# Designing a minibinder for the ribonuclease P protein component from Bacteroidia

Target sequence: MIQIRHTFPPEERLKGVREISGLFTAGQSFLVYPVKVVWMLTDSHQTVPVRAAFSVSKKNFKKAVHRNLLKRRMKEAYRLQKHQLVMAAGEKKMICMFVYIAKEELPYPVIEKSLITATSRLGRNLKQATLK

Starting binder: SEEERLRILLRMGENLLKNLSDIKDFFSPESYKKFDALVEDFKKNGKKDPKKLLKLFTKLEFYIFRAIFLDDQ

Predicted complex (target, then binder):
Amino acid sequence: MIQIRHTFPPEERLKGVREISGLFTAGQSFLVYPVKVVWMLTDSHQTVPVRAAFSVSKKNFKKAVHRNLLKRRMKEAYRLQKHQLVMAAGEKKMICMFVYIAKEELPYPVIEKSLITATSRLGRNLKQATLK
Amino acid sequence: SEEERLRILLRMGENLLKNLSDIKDFFSPESYKKFDALVEDFKKNGKKDPKKLLKLFTKLEFYIFRAIFLDDQ
């Protein structure tokens, strides 16, 4: 029986030069404003179905405190919605990145709605994807 | 084979170039200048020298990773 947690432990965090390179050399992307999503299937030995990273446009937000706040908001929304990806994955493994690309700091409900829609779309993509 | 690895690396580099507008968002204007110089070197010299191709692509990868994860220090 699969247990779904609302935490974001280290094993679910995407962090690696090769994986990040893979996202931008072979990944797919879509936009659910204010968040851009980049994703791909992976054949890594990760023990969890999905590893995720979060970033905020430095072009639009010069101060780290604002970028960290926006990252925290995206992570919070993700923790509450990631069950959709776990249920969709089956035996497949995915890596993804959520990038805040708006020019202004938007309220949490807007960011949450974006993450709800983005994770639903990722789930559908995950069900349809085949590893290359 | 050495030739197959070079072909893959060139394809990966070309795909990365197609995504530069998205990648640019990770950089401050100052840090982007150094990254952009590497991009131009890759465009100009990447196909000419296999050892240089690997070196340049590795640097591009590291600068992107650094921009995403390390420059917020």

All structures and effects described here come from computer prediction, not measurement, and may not reflect real binding.

## 1. Thr58 to Arg

Would changing binder Thr58 to Arg outcompete the parent, the best design so far? Yes, the prediction favors it, and it becomes the parent. Thr58, in helix 3, has no steady target contact, whereas arginine packs against target Arg18. The added packing may outweigh both the nearby like charge and a lost salt bridge between binder Asp72 and target Lys71.

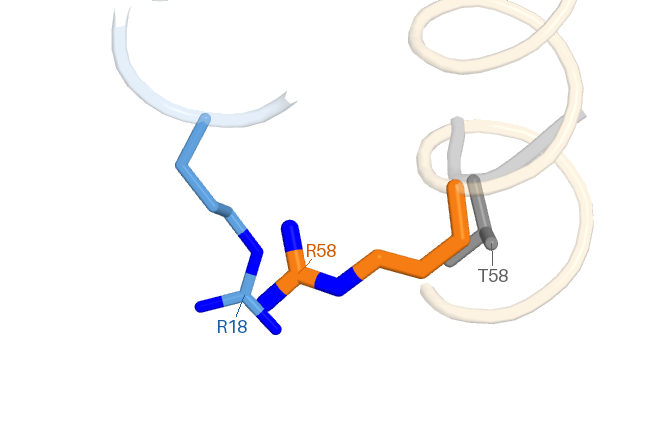
Thr58 to Arg beside target Arg18, with the old side chain gray, the new one orange and target residues blue. In every panel, a dashed line is a polar contact in that particular model; the text goes by what most predictions agree on, which may be fewer bonds.

## 2. Phe69 to Ala

How does Phe69 to Ala compare with the parent in predicted affinity? It falls far short. The helix 3 ring rests against target Leu14, Lys15, Ile20 and Ala53, while alanine only grazes Ile20. The binder shifts and loses bonds elsewhere, suggesting that this large hydrophobic group anchors it.

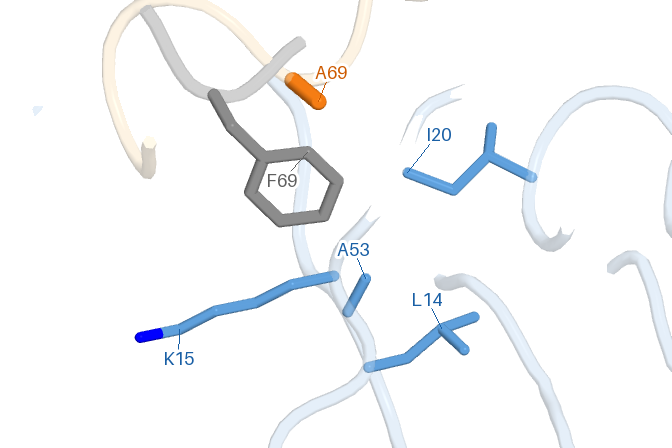
Phe69 to Ala, with target Leu14, Lys15, Ile20 and Ala53.

## 3. Asp25 to Leu

Is predicted binding stronger or weaker with Asp25 to Leu? Stronger, so the mutation stays. This helix 1 position already touches target Ser57 and hydrogen-bonds, backbone to backbone, with target Lys58. Leucine adds packing on target Ile101 and backbone bonds to target Ser57 and Lys59. Its nonpolar side chain may help seat the backbone along that loop.

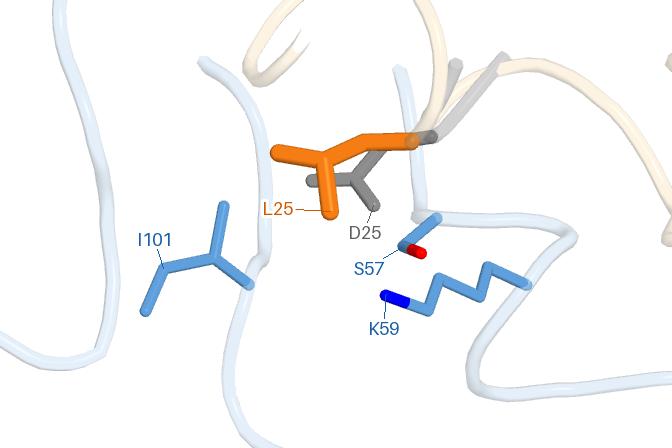
Asp25 to Leu, with target Ser57, Lys59 and Ile101.

## 4. Asp22 to Phe, Leu54 to Glu

How do Asp22 to Phe and Leu54 to Glu change affinity? They are predicted to raise it, and both are kept. In helix 1, position 22 trades a salt bridge with target Lys36 for packing against target Phe24, Lys36, Val38 and Val99. Position 54 has no steady contact either way. Covering that largely hydrophobic patch is the likelier cause, though neither mutation is tested alone.

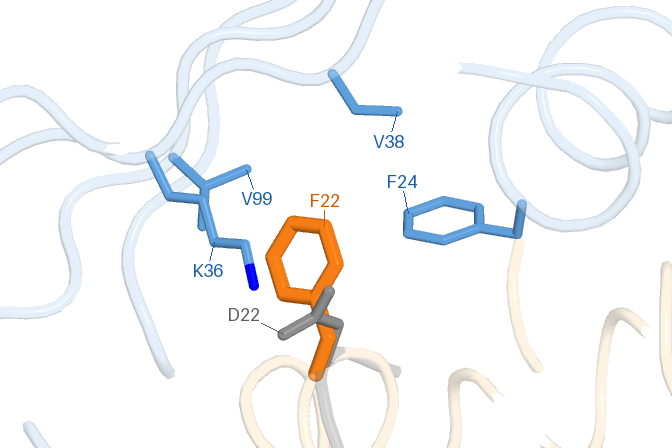
Asp22 to Phe, with target Phe24, Lys36, Val38 and Val99.

## 5. Leu16 to Phe, Phe57 to Glu, Phe65 to Tyr

Would a mutant with Leu16 to Phe, Phe57 to Glu and Phe65 to Tyr beat the parent? No, it is expected to lose badly. Position 16 still touches target Thr25, but Glu57, in helix 3, gives up that contact. Tyr65 keeps target Gly16 and Val17 while exchanging Lys15 for Ile20. Replacing a packed ring with a charge at 57 is a plausible but unproven cause.

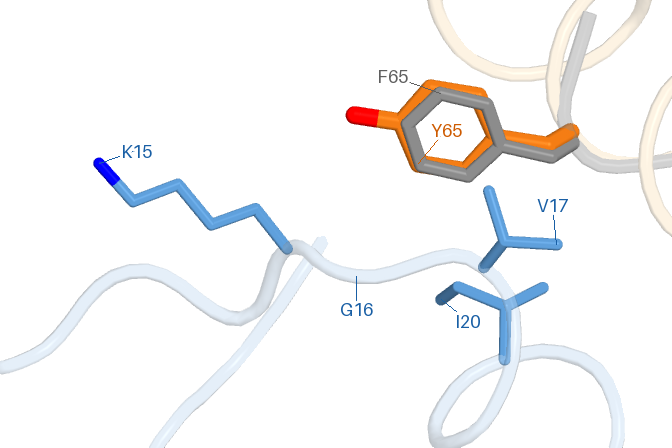
Phe65 to Tyr, with target Lys15, Gly16, Val17 and Ile20.

## 6. Ser28 to Thr, Phe62 to Arg

Where do Ser28 to Thr and Phe62 to Arg leave predicted affinity? Close to that of the parent, which stays. Before and after, loop position 28 only brushes target Lys58, and position 62 only brushes target Val17. Such marginal contacts probably contribute little.

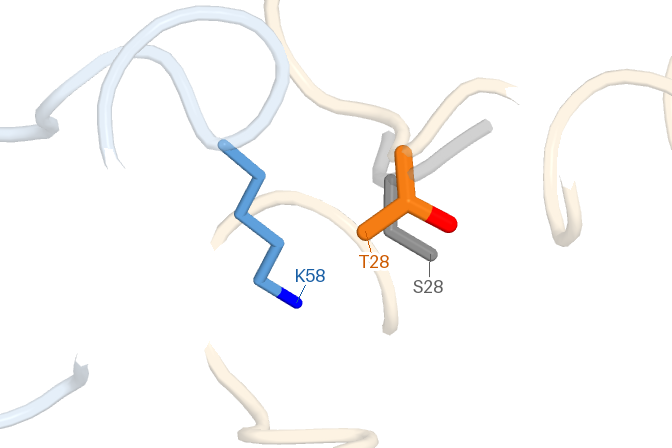
Ser28 to Thr beside target Lys58.

## 7. Glu14 to Arg, Leu16 to Met, Asp36 to Glu

With Glu14 to Arg, Leu16 to Met and Asp36 to Glu, is modelled binding stronger or weaker? About equal, and none is adopted. Binder positions 14 and 36 make no steady target contact, and the similarly hydrophobic Met16 takes over leucine's packing on target Thr25.

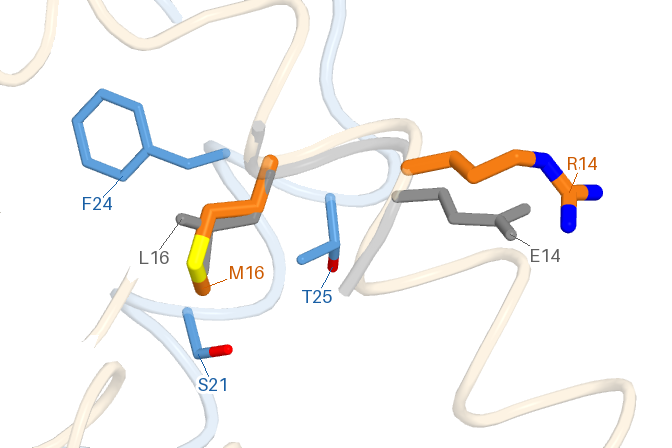
Leu16 to Met and Glu14 to Arg, with target Ser21, Phe24 and Thr25.

## 8. Lys24 to Trp, Phe57 to Ser

What do Lys24 to Trp and Phe57 to Ser do to affinity? The prediction is a sharp drop. In the parent, Lys24 lies near the like charge of target Lys59, and Phe57 packs on target Thr25. The mutant cannot be placed reliably, so its contacts explain nothing. Removing Phe57 again accompanies a large loss, although tryptophan could also be responsible.

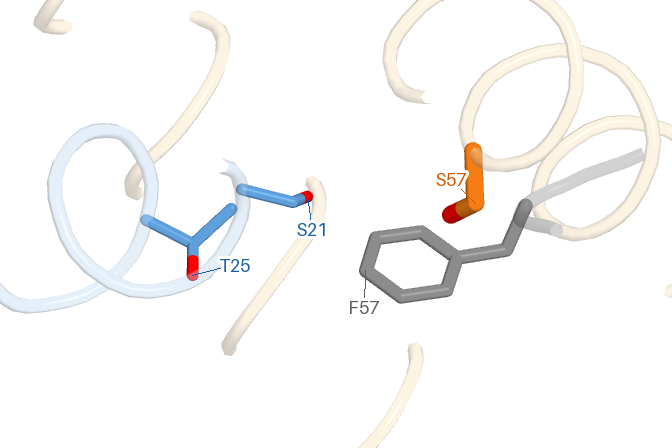
Phe57 to Ser, with target Ser21 and Thr25.

## 9. Ile23 to Val, Phe65 to Leu

Could Ile23 to Val with Phe65 to Leu outcompete the parent? No, it is predicted to trail far behind. Val23 still meets target Phe24, but Leu65 keeps only Val17 of the target's Lys15, Gly16 and Val17. Binder Leu16 also leaves target Thr25. Shrinking two side chains together may loosen the fit.

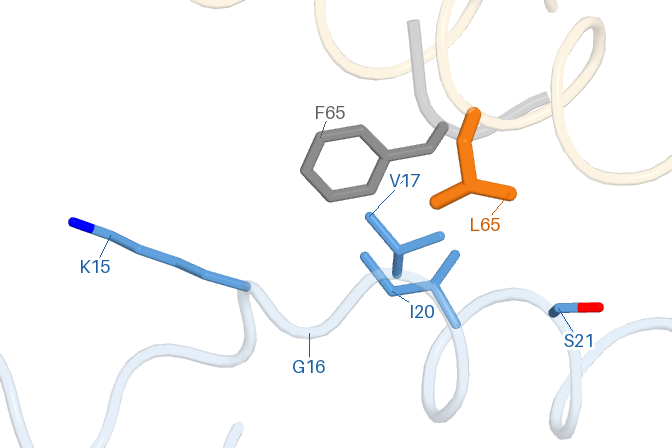
Phe65 to Leu, with target Lys15, Gly16, Val17, Ile20 and Ser21.

## 10. Phe26 to Met

How does Phe26 to Met compare in computed affinity? It closely matches the parent, which is retained. Methionine, late in helix 1, keeps target Phe24 and Val99 but lets go of Ser55 and Met97. Hydrophobic contact with the first two seems sufficient, even without a ring.

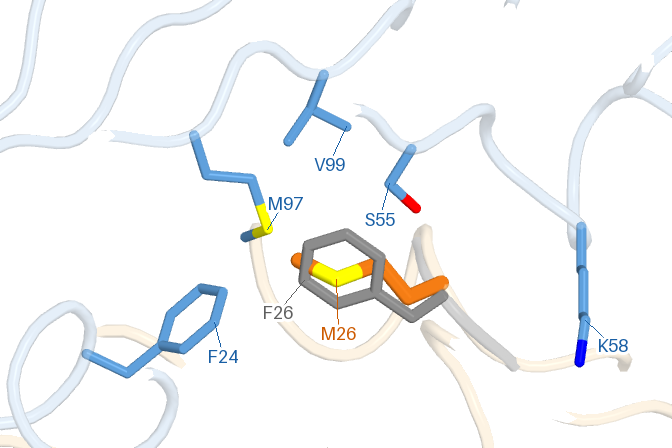
Phe26 to Met, with target Phe24, Ser55, Lys58, Met97 and Val99.

## 11. Phe26 to Ile, Phe27 to Leu, Phe69 to Arg

Do Phe26 to Ile, Phe27 to Leu and Phe69 to Arg make predicted binding stronger or weaker? Weaker. Ile26 still packs on target Phe24 and Val99, but Leu27 loses a backbone bond to target Lys59, Arg69 finds no steady contact, and the binder shifts. Vacating the hydrophobic site at 69 may contribute, as the alanine mutant suggests.

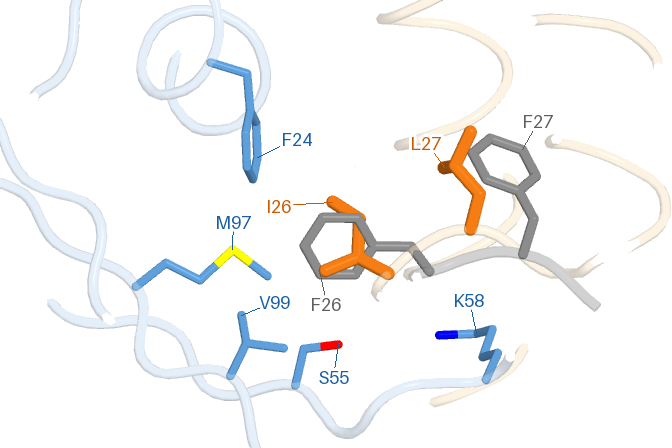
Phe26 to Ile and Phe27 to Leu, with target Phe24, Ser55, Lys58, Met97 and Val99.

## 12. Glu61 to His

How does Glu61 to His change affinity? It is predicted to lower it greatly. Both helix 3 side chains pack against and hydrogen-bond to target Ser21, but only glutamate forms a salt bridge with target Arg18. The negative charge appears important, perhaps especially with binder Arg58 also near that arginine.

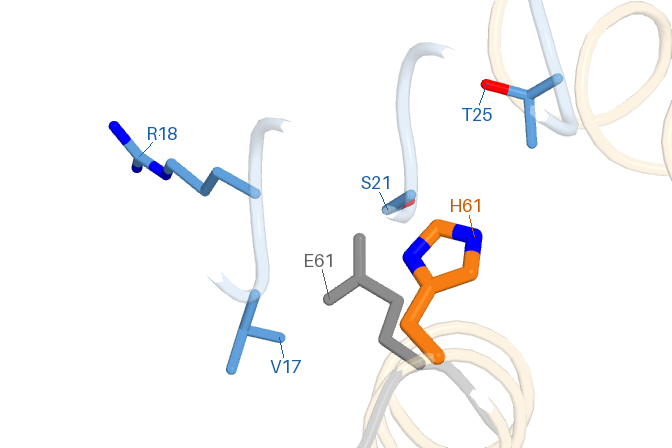
Glu61 to His, with target Val17, Arg18, Ser21 and Thr25.

## 13. Phe22 to Glu, Phe26 to Asn, Ile68 to Val

Would Phe22 to Glu, Phe26 to Asn and Ile68 to Val together beat the parent? No, the model puts them far behind. Glu22 only salt-bridges target Lys36, and Asn26 moves to target Lys58 and Lys59, while Val68 retains target Phe24 and Met97. The binder shifts, probably because two polar residues cannot replace the rings on target Phe24 and Val99.

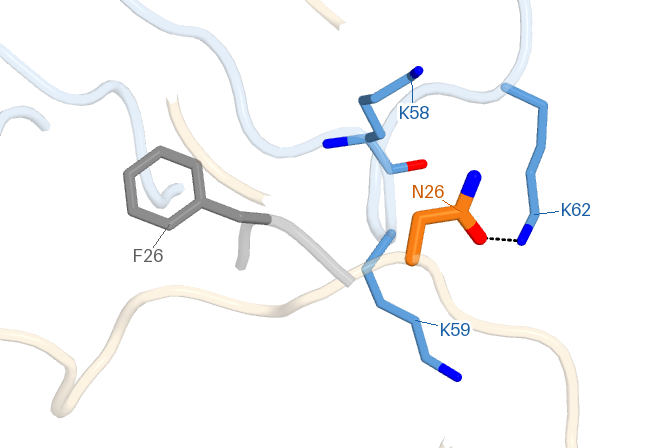
Phe26 to Asn, with the old binder laid onto the new pose, near target Lys58, Lys59 and Lys62.

## 14. Phe22 to Asn, Phe27 to Asn

How do Phe22 to Asn and Phe27 to Asn compare with the parent? Predicted affinity falls far short. Asn22 abandons the hydrophobic patch, just skimming target Leu31, Lys36 and Ile101. Asn27 still bonds to the backbone of target Lys59, but the binder moves and its Leu25 loses its bonds to that loop. Again, position 22 seems to need hydrophobic bulk.

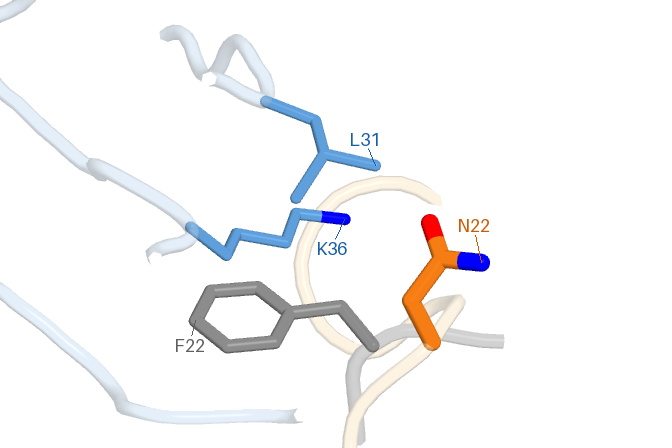
Phe22 to Asn, with the old binder laid onto the new pose, near target Leu31 and Lys36.

## 15. Arg58 to Lys, Phe69 to Leu

Is binding expected to be stronger or weaker with Arg58 to Lys and Phe69 to Leu? Weaker. Lysine fails to keep the packing on target Arg18, and Leu69 holds target Lys15 and Ile20 but not Ala53. Both substitutions look conservative, yet the lost packing may outweigh new salt bridges from the binder's tail.

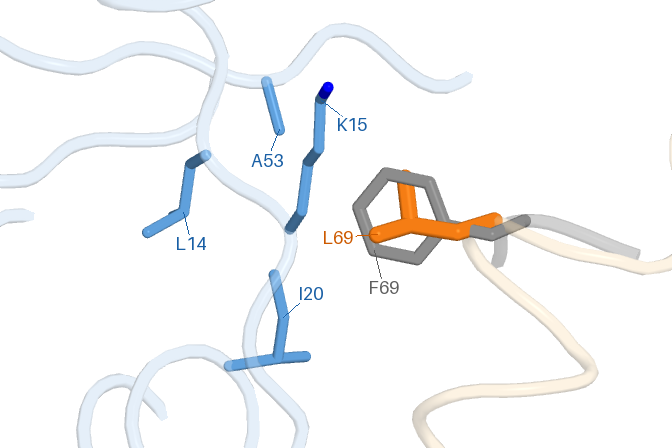
Phe69 to Leu, with target Leu14, Lys15, Ile20 and Ala53.

## 16. Lys18 to Gly, Phe26 to Leu, Phe65 to His

How do Lys18 to Gly, Phe26 to Leu and Phe65 to His change affinity? They are predicted to raise it, and all are kept. Binder position 18 has no steady contact either way, Leu26 retains only target Phe24 and Val99, and His65 only target Val17. These reduced contacts do not explain the gain. Packing added by binder Asn19, Leu60 and Glu61, on target Phe24, Ser21 and Arg18 respectively, might, but no single mutation can be credited.

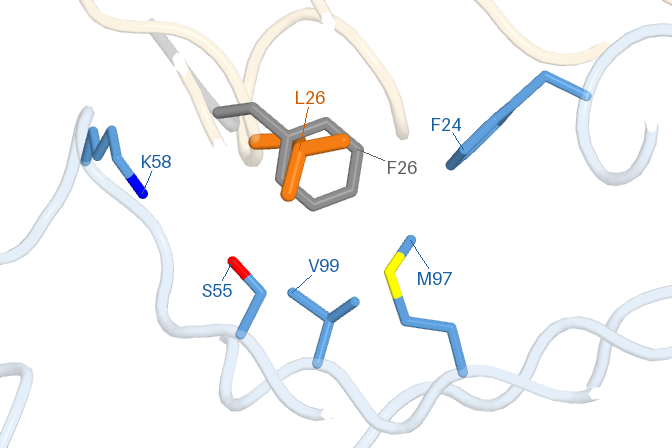
Phe26 to Leu, with target Phe24, Ser55, Lys58, Met97 and Val99.

## What the target wants

The best design combines the mutations of mutants 1, 3, 4 and 16. It is predicted to bind far better than the start, with a confidently modelled interface.

Final binder: SEEERLRILLRMGENLLGNLSFIKLLFSPESYKKFDALVEDFKKNGKKDPKKLEKLFRKLEFYIHRAIFLDDQ

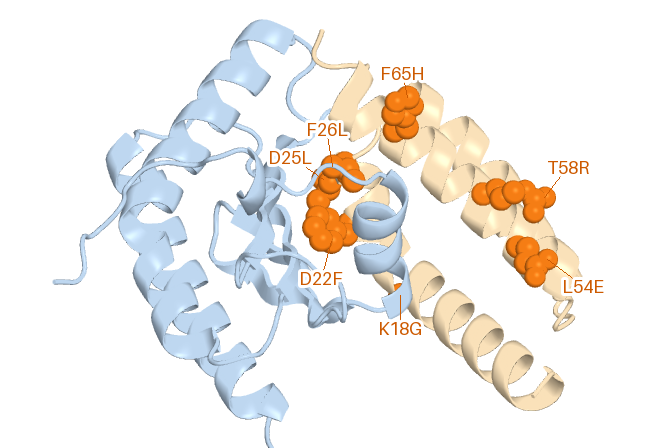
The final complex, with the target pale blue, the binder pale orange and side chains that differ from the start as orange spheres.

The predictions favor hydrophobic cover for target Phe24 and Val99: phenylalanine at binder position 22, and phenylalanine, methionine or leucine at 26. Leucine suits 25, whose backbone bonds to the target's Ser57 to Lys59 loop. In helix 3, they favor Phe69 against target Ile20, Glu61 paired with target Arg18, and arginine at 58. Phe57 on target Thr25 also looks worth keeping, though it is never changed alone. Binder Ile64 and Ile68 add packing, and Asp72 bridges target Lys58, Arg67 and Lys71.

The predictions argue against polar residues at 22, 26 or 57, shrinking Phe69, and removing the charge at 61. Position 65 remains unsettled, since its replacements accompany both gains and losses.